The target is a DUF1273 domain-containing protein from an Oscillospiraceae bacterium.

Target sequence: MKSCTFIGHRDTPKEIEPILETALNDLIINKKVTKFYVGTHGSFDNMAQRVLGKLKKQYDWIDYSIVLAYIPKDKEEYKDYLETIYPDGLEKVPKKYAIIERNKWMIKKCDFLVCYVEHTFSNSYSFKEFAEKTERQFSICLIV

Starting antibody Fv, with each chain numbered sequentially: VH: EVQLVESGGGLVQPGGSLRLSCAASGYTFSAYSIHWVRQAPGKGLEWIGGIHPYLGVTIFSPKFKGRFTISADTSKNTAYLQMNSLRAEDTAVYYCARYDDETNFVYWGQGTLVTVSS VL: DIQMTQSPSSLSASVGDRVTITCRASSSNRLLPVHWYQQKPGKAPKLLIYSTSRLLSGVPSRFSGSRSGTDFTLTISSLQPEDFATYYCQQSLRGATFGQGTKVEIK

All structures and binding outcomes here are computed predictions rather than measurements.

The first variant carries light-chain P33L, in CDR-L1, where the proline rests against the target's His119. Computed binding goes up, and this variant becomes the template for further mutations. Leu33 keeps the His119 contact, while light-chain Leu31 and Arg94 reach the target's Glu118, the arginine through a salt bridge. The gain may come from these neighbors settling differently.

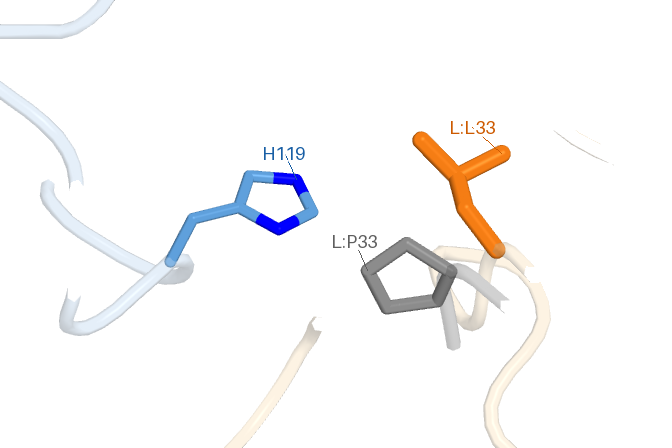
Light-chain P33L beside His119, with the old side chain in gray, the new one in orange and the target in blue. Each close-up shows one of several predicted models, with close polar atoms joined by dashes; the discussion ignores those that don't recur across predictions.

Heavy-chain T28Q + D101N alters two loops. Thr28 in CDR-H1 lies against the target's Lys96 and Tyr97, and Asp101 in CDR-H3 against its Ser122. The pair is expected to hurt badly, and the template stays. No reliable pose emerges, so the longer side chain at 28 and the lost charge at 101 both remain suspects.

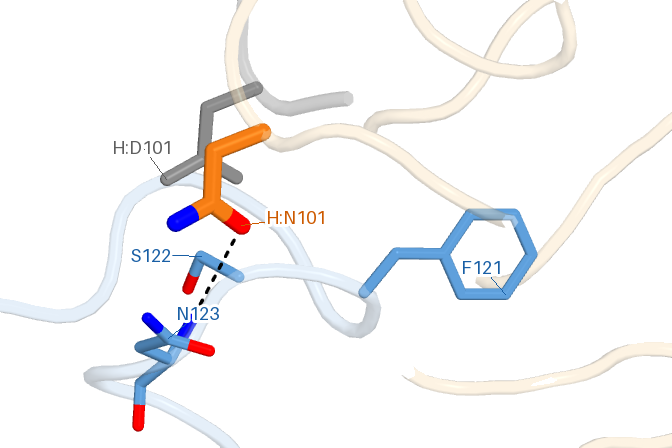
Heavy-chain D101N near target Phe121, Ser122 and Asn123.

Heavy-chain H35M replaces a CDR-H1 histidine that, with heavy-chain Trp47, Tyr99 and Phe105, surrounds the target's Phe121. Computed binding falls sharply, and the mutation is dropped. The complex cannot be placed with confidence. Methionine is flexible and lacks histidine's flat, hydrogen-bonding ring, so it may make a poorer wall for this pocket.

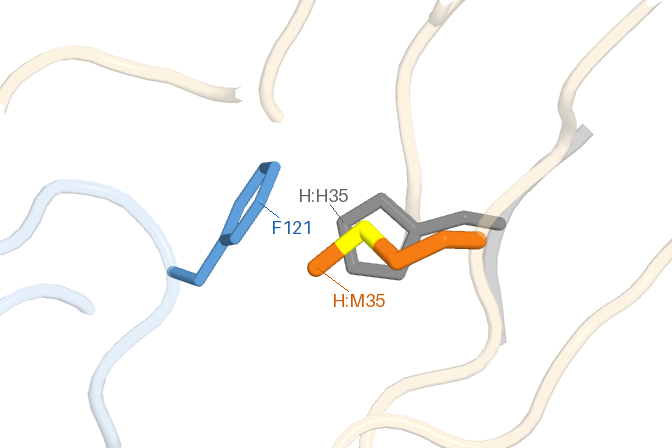
Heavy-chain H35M beside target Phe121.

In CDR-H2, heavy-chain His52 touches the target's Ser126. The mutation H52Y is expected to help and joins the template. Tyrosine keeps that contact, packs against Phe121 and hydrogen-bonds to the target backbone from Thr120 to Ser122. Its longer reach probably secures this loop in the current pose, outweighing a lost salt bridge between light-chain Arg30 and target Glu15.

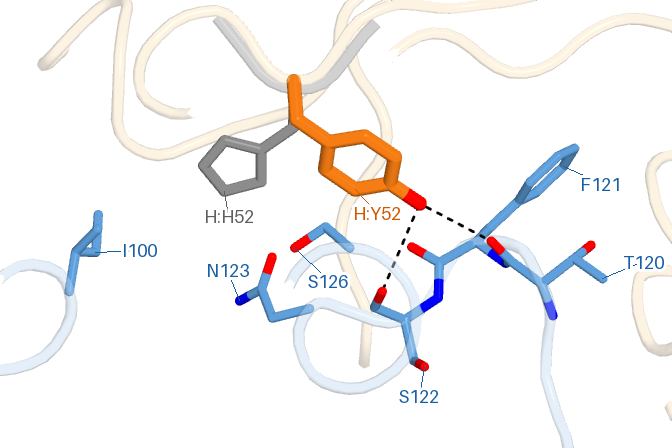
Heavy-chain H52Y with target Ile100, Thr120 to Asn123, and Ser126.

Light-chain L93W + R94P changes adjacent CDR-L3 residues. Leu93 contacts the target's Glu118 and His119 and shares a backbone hydrogen bond with Thr120, while Arg94 forms a salt bridge and a hydrogen bond with Glu118. Computed binding goes far down, so the template is retained. There is no dependable pose to inspect. Proline removes the charge and constrains the backbone, and tryptophan adds bulk; either could upset the loop.

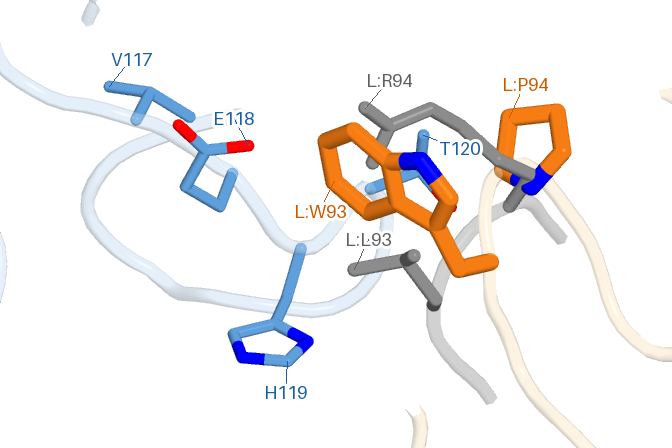
Light-chain L93W + R94P laid onto the template's pose, beside target Val117 to Thr120.

Further along that loop, light-chain A96L enlarges an alanine that touches the target's Phe121. A large drop in computed binding rules it out. The pose becomes uncertain, but crowding is a reasonable guess, since leucine may need space that the target's ring occupies.

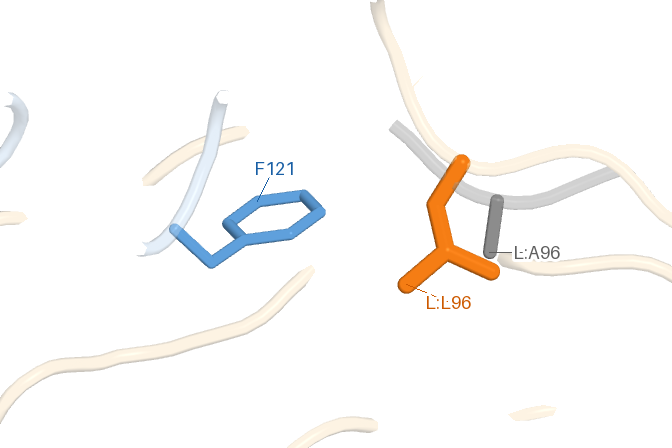
Light-chain A96L beside target Phe121.

Heavy-chain Leu55, in CDR-H2, sits against the target's helical residues Lys104, Ser126, Phe127 and Phe130. Substituting proline, L55P, is expected to hurt severely and is not kept. No trustworthy pose results. Proline offers less nonpolar reach toward the phenylalanines and may also distort the loop.

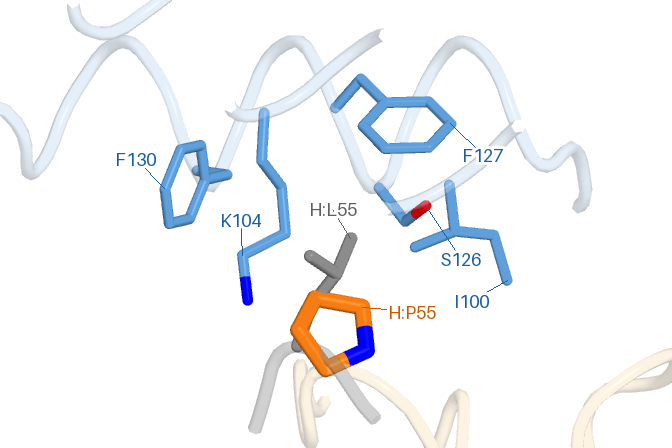
Heavy-chain L55P with target Ile100, Lys104, Ser126, Phe127 and Phe130.

Light-chain L33P restores the original proline in place of a leucine that now only grazes the target's His119. Computed binding is essentially unchanged, and the template keeps leucine. Proline again packs against His119. Leucine's earlier advantage therefore seems to depend on its surroundings, which now include heavy-chain Tyr52.

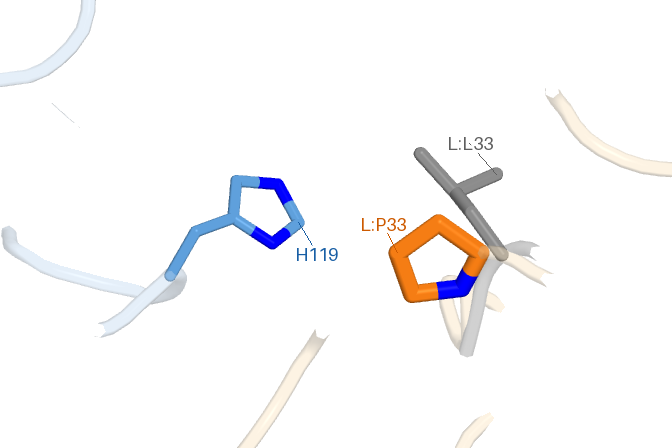
Light-chain L33P beside target His119.

Heavy-chain Y99F + F105N changes two CDR-H3 aromatics, both in contact with the target's Phe121. Computed binding goes up greatly, making this variant the template. The pose shifts: Phe99 lies against the target's His9, His119, Phe121 and Ser122, while Asn105 has no consistent partner. Heavy-chain Ser30, Ala31 and Ser33 gain hydrogen bonds to target Tyr97, Asn123 and Ser126, respectively, and heavy-chain Tyr52 loses its bonds to the Thr120 and Phe121 backbone. Removing a hydroxyl and a bulky ring may let the target seat differently, though neither mutation can be credited alone.

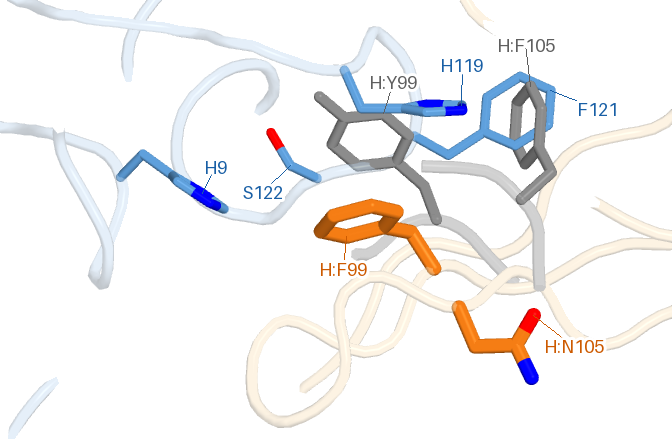
Heavy-chain Y99F + F105N, with the earlier binder laid onto the variant's pose, near target His9, His119, Phe121 and Ser122.

Heavy-chain Y52R + L55N returns to CDR-H2. Tyr52 now contacts the target's Ile100, Asn123, Ser126 and Phe127, and Leu55 its Lys104, Phe127 and Phe130. This combination is expected to hurt and is set aside. Arg52 retains Asn123 and Phe127, but Asn55 merely brushes Lys104, and heavy-chain Val57 loses Phe130. Poorer coverage of the nonpolar patch is a plausible cause, consistent with L55P, although the arginine may contribute.

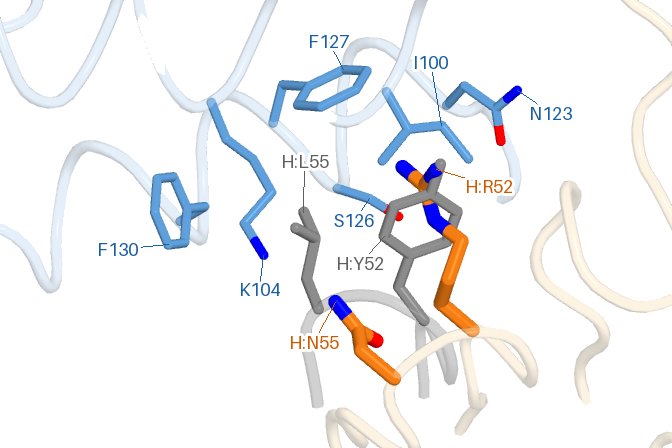
Heavy-chain Y52R + L55N with target Ile100, Lys104, Asn123, Ser126, Phe127 and Phe130.

Heavy-chain Y52S + F99T exchanges the same tyrosine, along with the phenylalanine lying against target His9, His119, Phe121 and Ser122, for small polar residues. Computed binding holds about level, leaving the template as it is. Ser52 hardly reaches Ser126, but heavy-chain Leu55 picks up that contact. Thr99 still touches His119 and Phe121 and hydrogen-bonds to the latter's backbone. Such compensation may explain why neither ring appears essential in this pose.

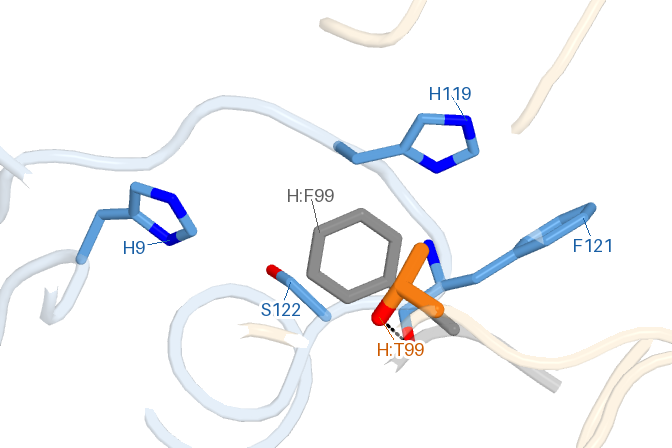
Heavy-chain F99T with target His9, His119, Phe121 and Ser122.

The next variant, heavy-chain F99E + light-chain Y50L, puts a charge in place of that phenylalanine and replaces a framework tyrosine that skims the target's Asp11. Little changes in computed binding, and neither mutation is adopted. Glu99 keeps Phe121 and Ser122 but loses the histidines, while Leu50 meets target Glu118 and His119. Gains on one chain may offset losses on the other.

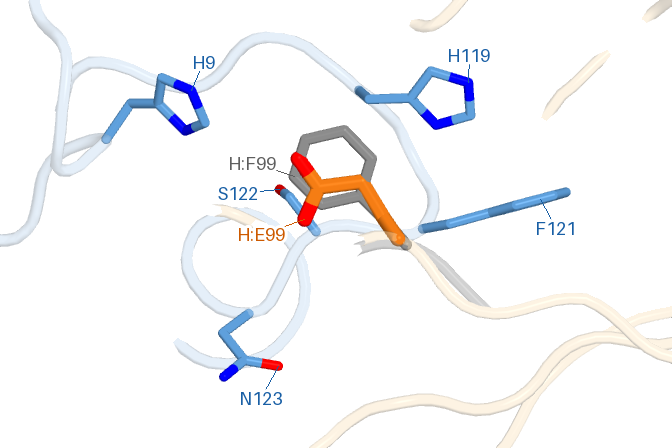
Heavy-chain F99E with target His9, His119 and Phe121 to Asn123.

Heavy-chain Y52H + V106I restores the original histidine in place of the tyrosine touching target Ile100, Asn123, Ser126 and Phe127, and enlarges a CDR-H3 valine that contacts His119 and Phe121. Computed binding goes up, and both mutations enter the template. His52 hydrogen-bonds to Asn123 and touches Ser126, Ile106 retains only His119, and heavy-chain Leu55 extends to Ile100 and Ser126. The smaller ring may suit the shifted pose, where tyrosine had already lost backbone bonds, but isoleucine's share is unknown.

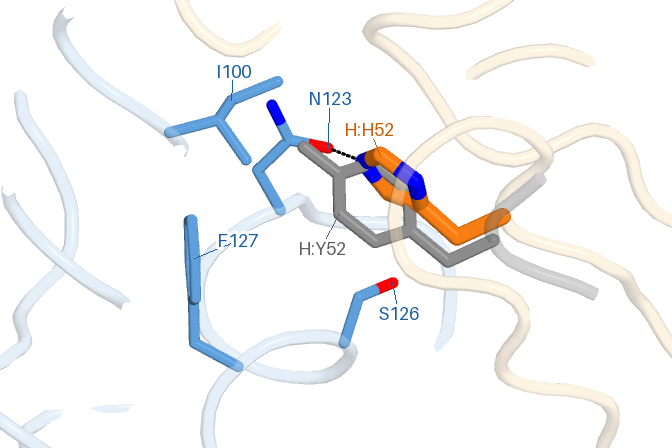
Heavy-chain Y52H with target Ile100, Asn123, Ser126 and Phe127.

In heavy-chain S30R + light-chain L31G, the serine being replaced hydrogen-bonds to target Tyr97, and the CDR-L1 leucine rests on the target's C-terminal Leu142, Ile143 and Val144. The pair is expected to make little difference, and the template stands. Arg30 packs against Tyr97 instead, and Gly31 makes no lasting contact. These interactions may be dispensable, or a new hydrogen bond from light-chain Ser51 to target Glu118 may compensate.

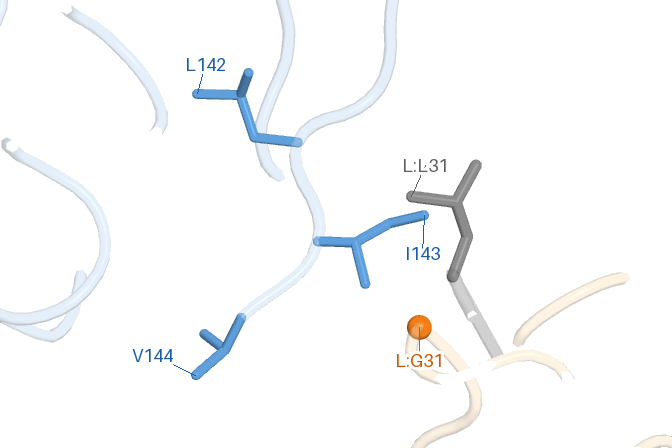
Light-chain L31G beside target Leu142, Ile143 and Val144.

Light-chain L31R alone places a long, charged side chain against those same C-terminal residues. Computed binding stays much the same, so leucine remains. Arg31 contacts the target's Cys141 and Ile143, while heavy-chain Asn104 loses a hydrogen bond to target Asp11. Together with the glycine variant, this suggests that light-chain position 31 is permissive.

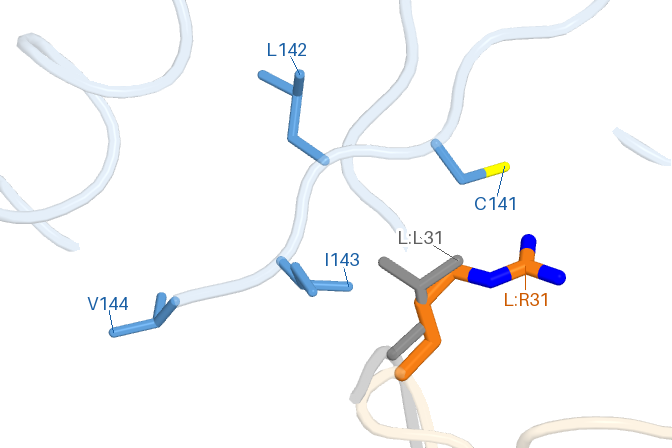
Light-chain L31R beside target Cys141 to Val144.

The best design is the template established by Y52H + V106I. It differs from the start by light-chain P33L and heavy-chain Y99F + F105N + V106I, with heavy-chain position 52 back at histidine. Its computed binding is far higher than the starting design's, and its interface is predicted with confidence.

Final sequence: VH: EVQLVESGGGLVQPGGSLRLSCAASGYTFSAYSIHWVRQAPGKGLEWIGGIHPYLGVTIFSPKFKGRFTISADTSKNTAYLQMNSLRAEDTAVYYCARFDDETNNIYWGQGTLVTVSS VL: DIQMTQSPSSLSASVGDRVTITCRASSSNRLLLVHWYQQKPGKAPKLLIYSTSRLLSGVPSRFSGSRSGTDFTLTISSLQPEDFATYYCQQSLRGATFGQGTKVEIK

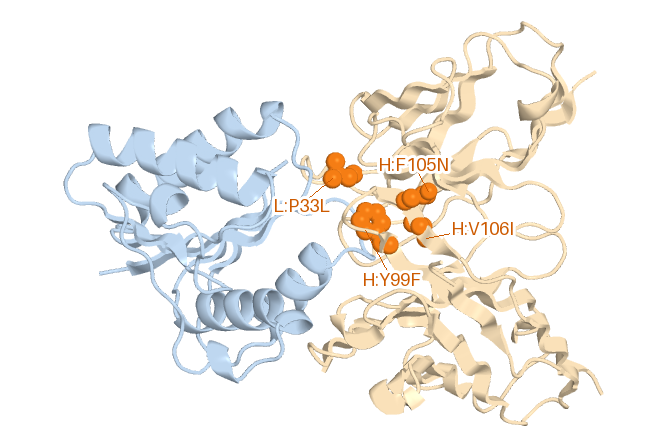
The final complex, with the target in pale blue, the binder in pale orange and side chains that differ from the start as orange spheres.

The predictions favor a binder that closely encloses the target's loop from Glu118 to Ser122. Heavy-chain His35, Trp47, Ala97 and Phe99 surround Phe121, while light-chain His35, Tyr37, Gln90, Ser92 and Gly95 supply hydrogen bonds along Glu118 to Thr120. The favored arrangement keeps histidine at heavy-chain 35 and a small residue at light-chain 96, and pairs heavy-chain Phe99 with Asn105.

On the neighboring helices, the predictions favor a nonpolar side chain such as heavy-chain Leu55 against Ile100, Phe127 and Phe130, with hydrogen-bonding partners for Tyr97, Glu101, Asn123 and Ser126. Heavy-chain His52, adopted with Ile106, serves Asn123 in the final pose. Complementary charges complete the interface, with heavy-chain Glu102 meeting target Arg10 and light-chain Arg54 meeting Asp11 and Glu118.

Light-chain position 31 appears to allow latitude, as do heavy-chain 52 and 99 in the combinations tried after the pose shift. The predictions argue against heavy-chain H35M and L55P and light-chain A96L. They also disfavor heavy-chain T28Q + D101N, heavy-chain Y52R + L55N and light-chain L93W + R94P, each judged only as a pair.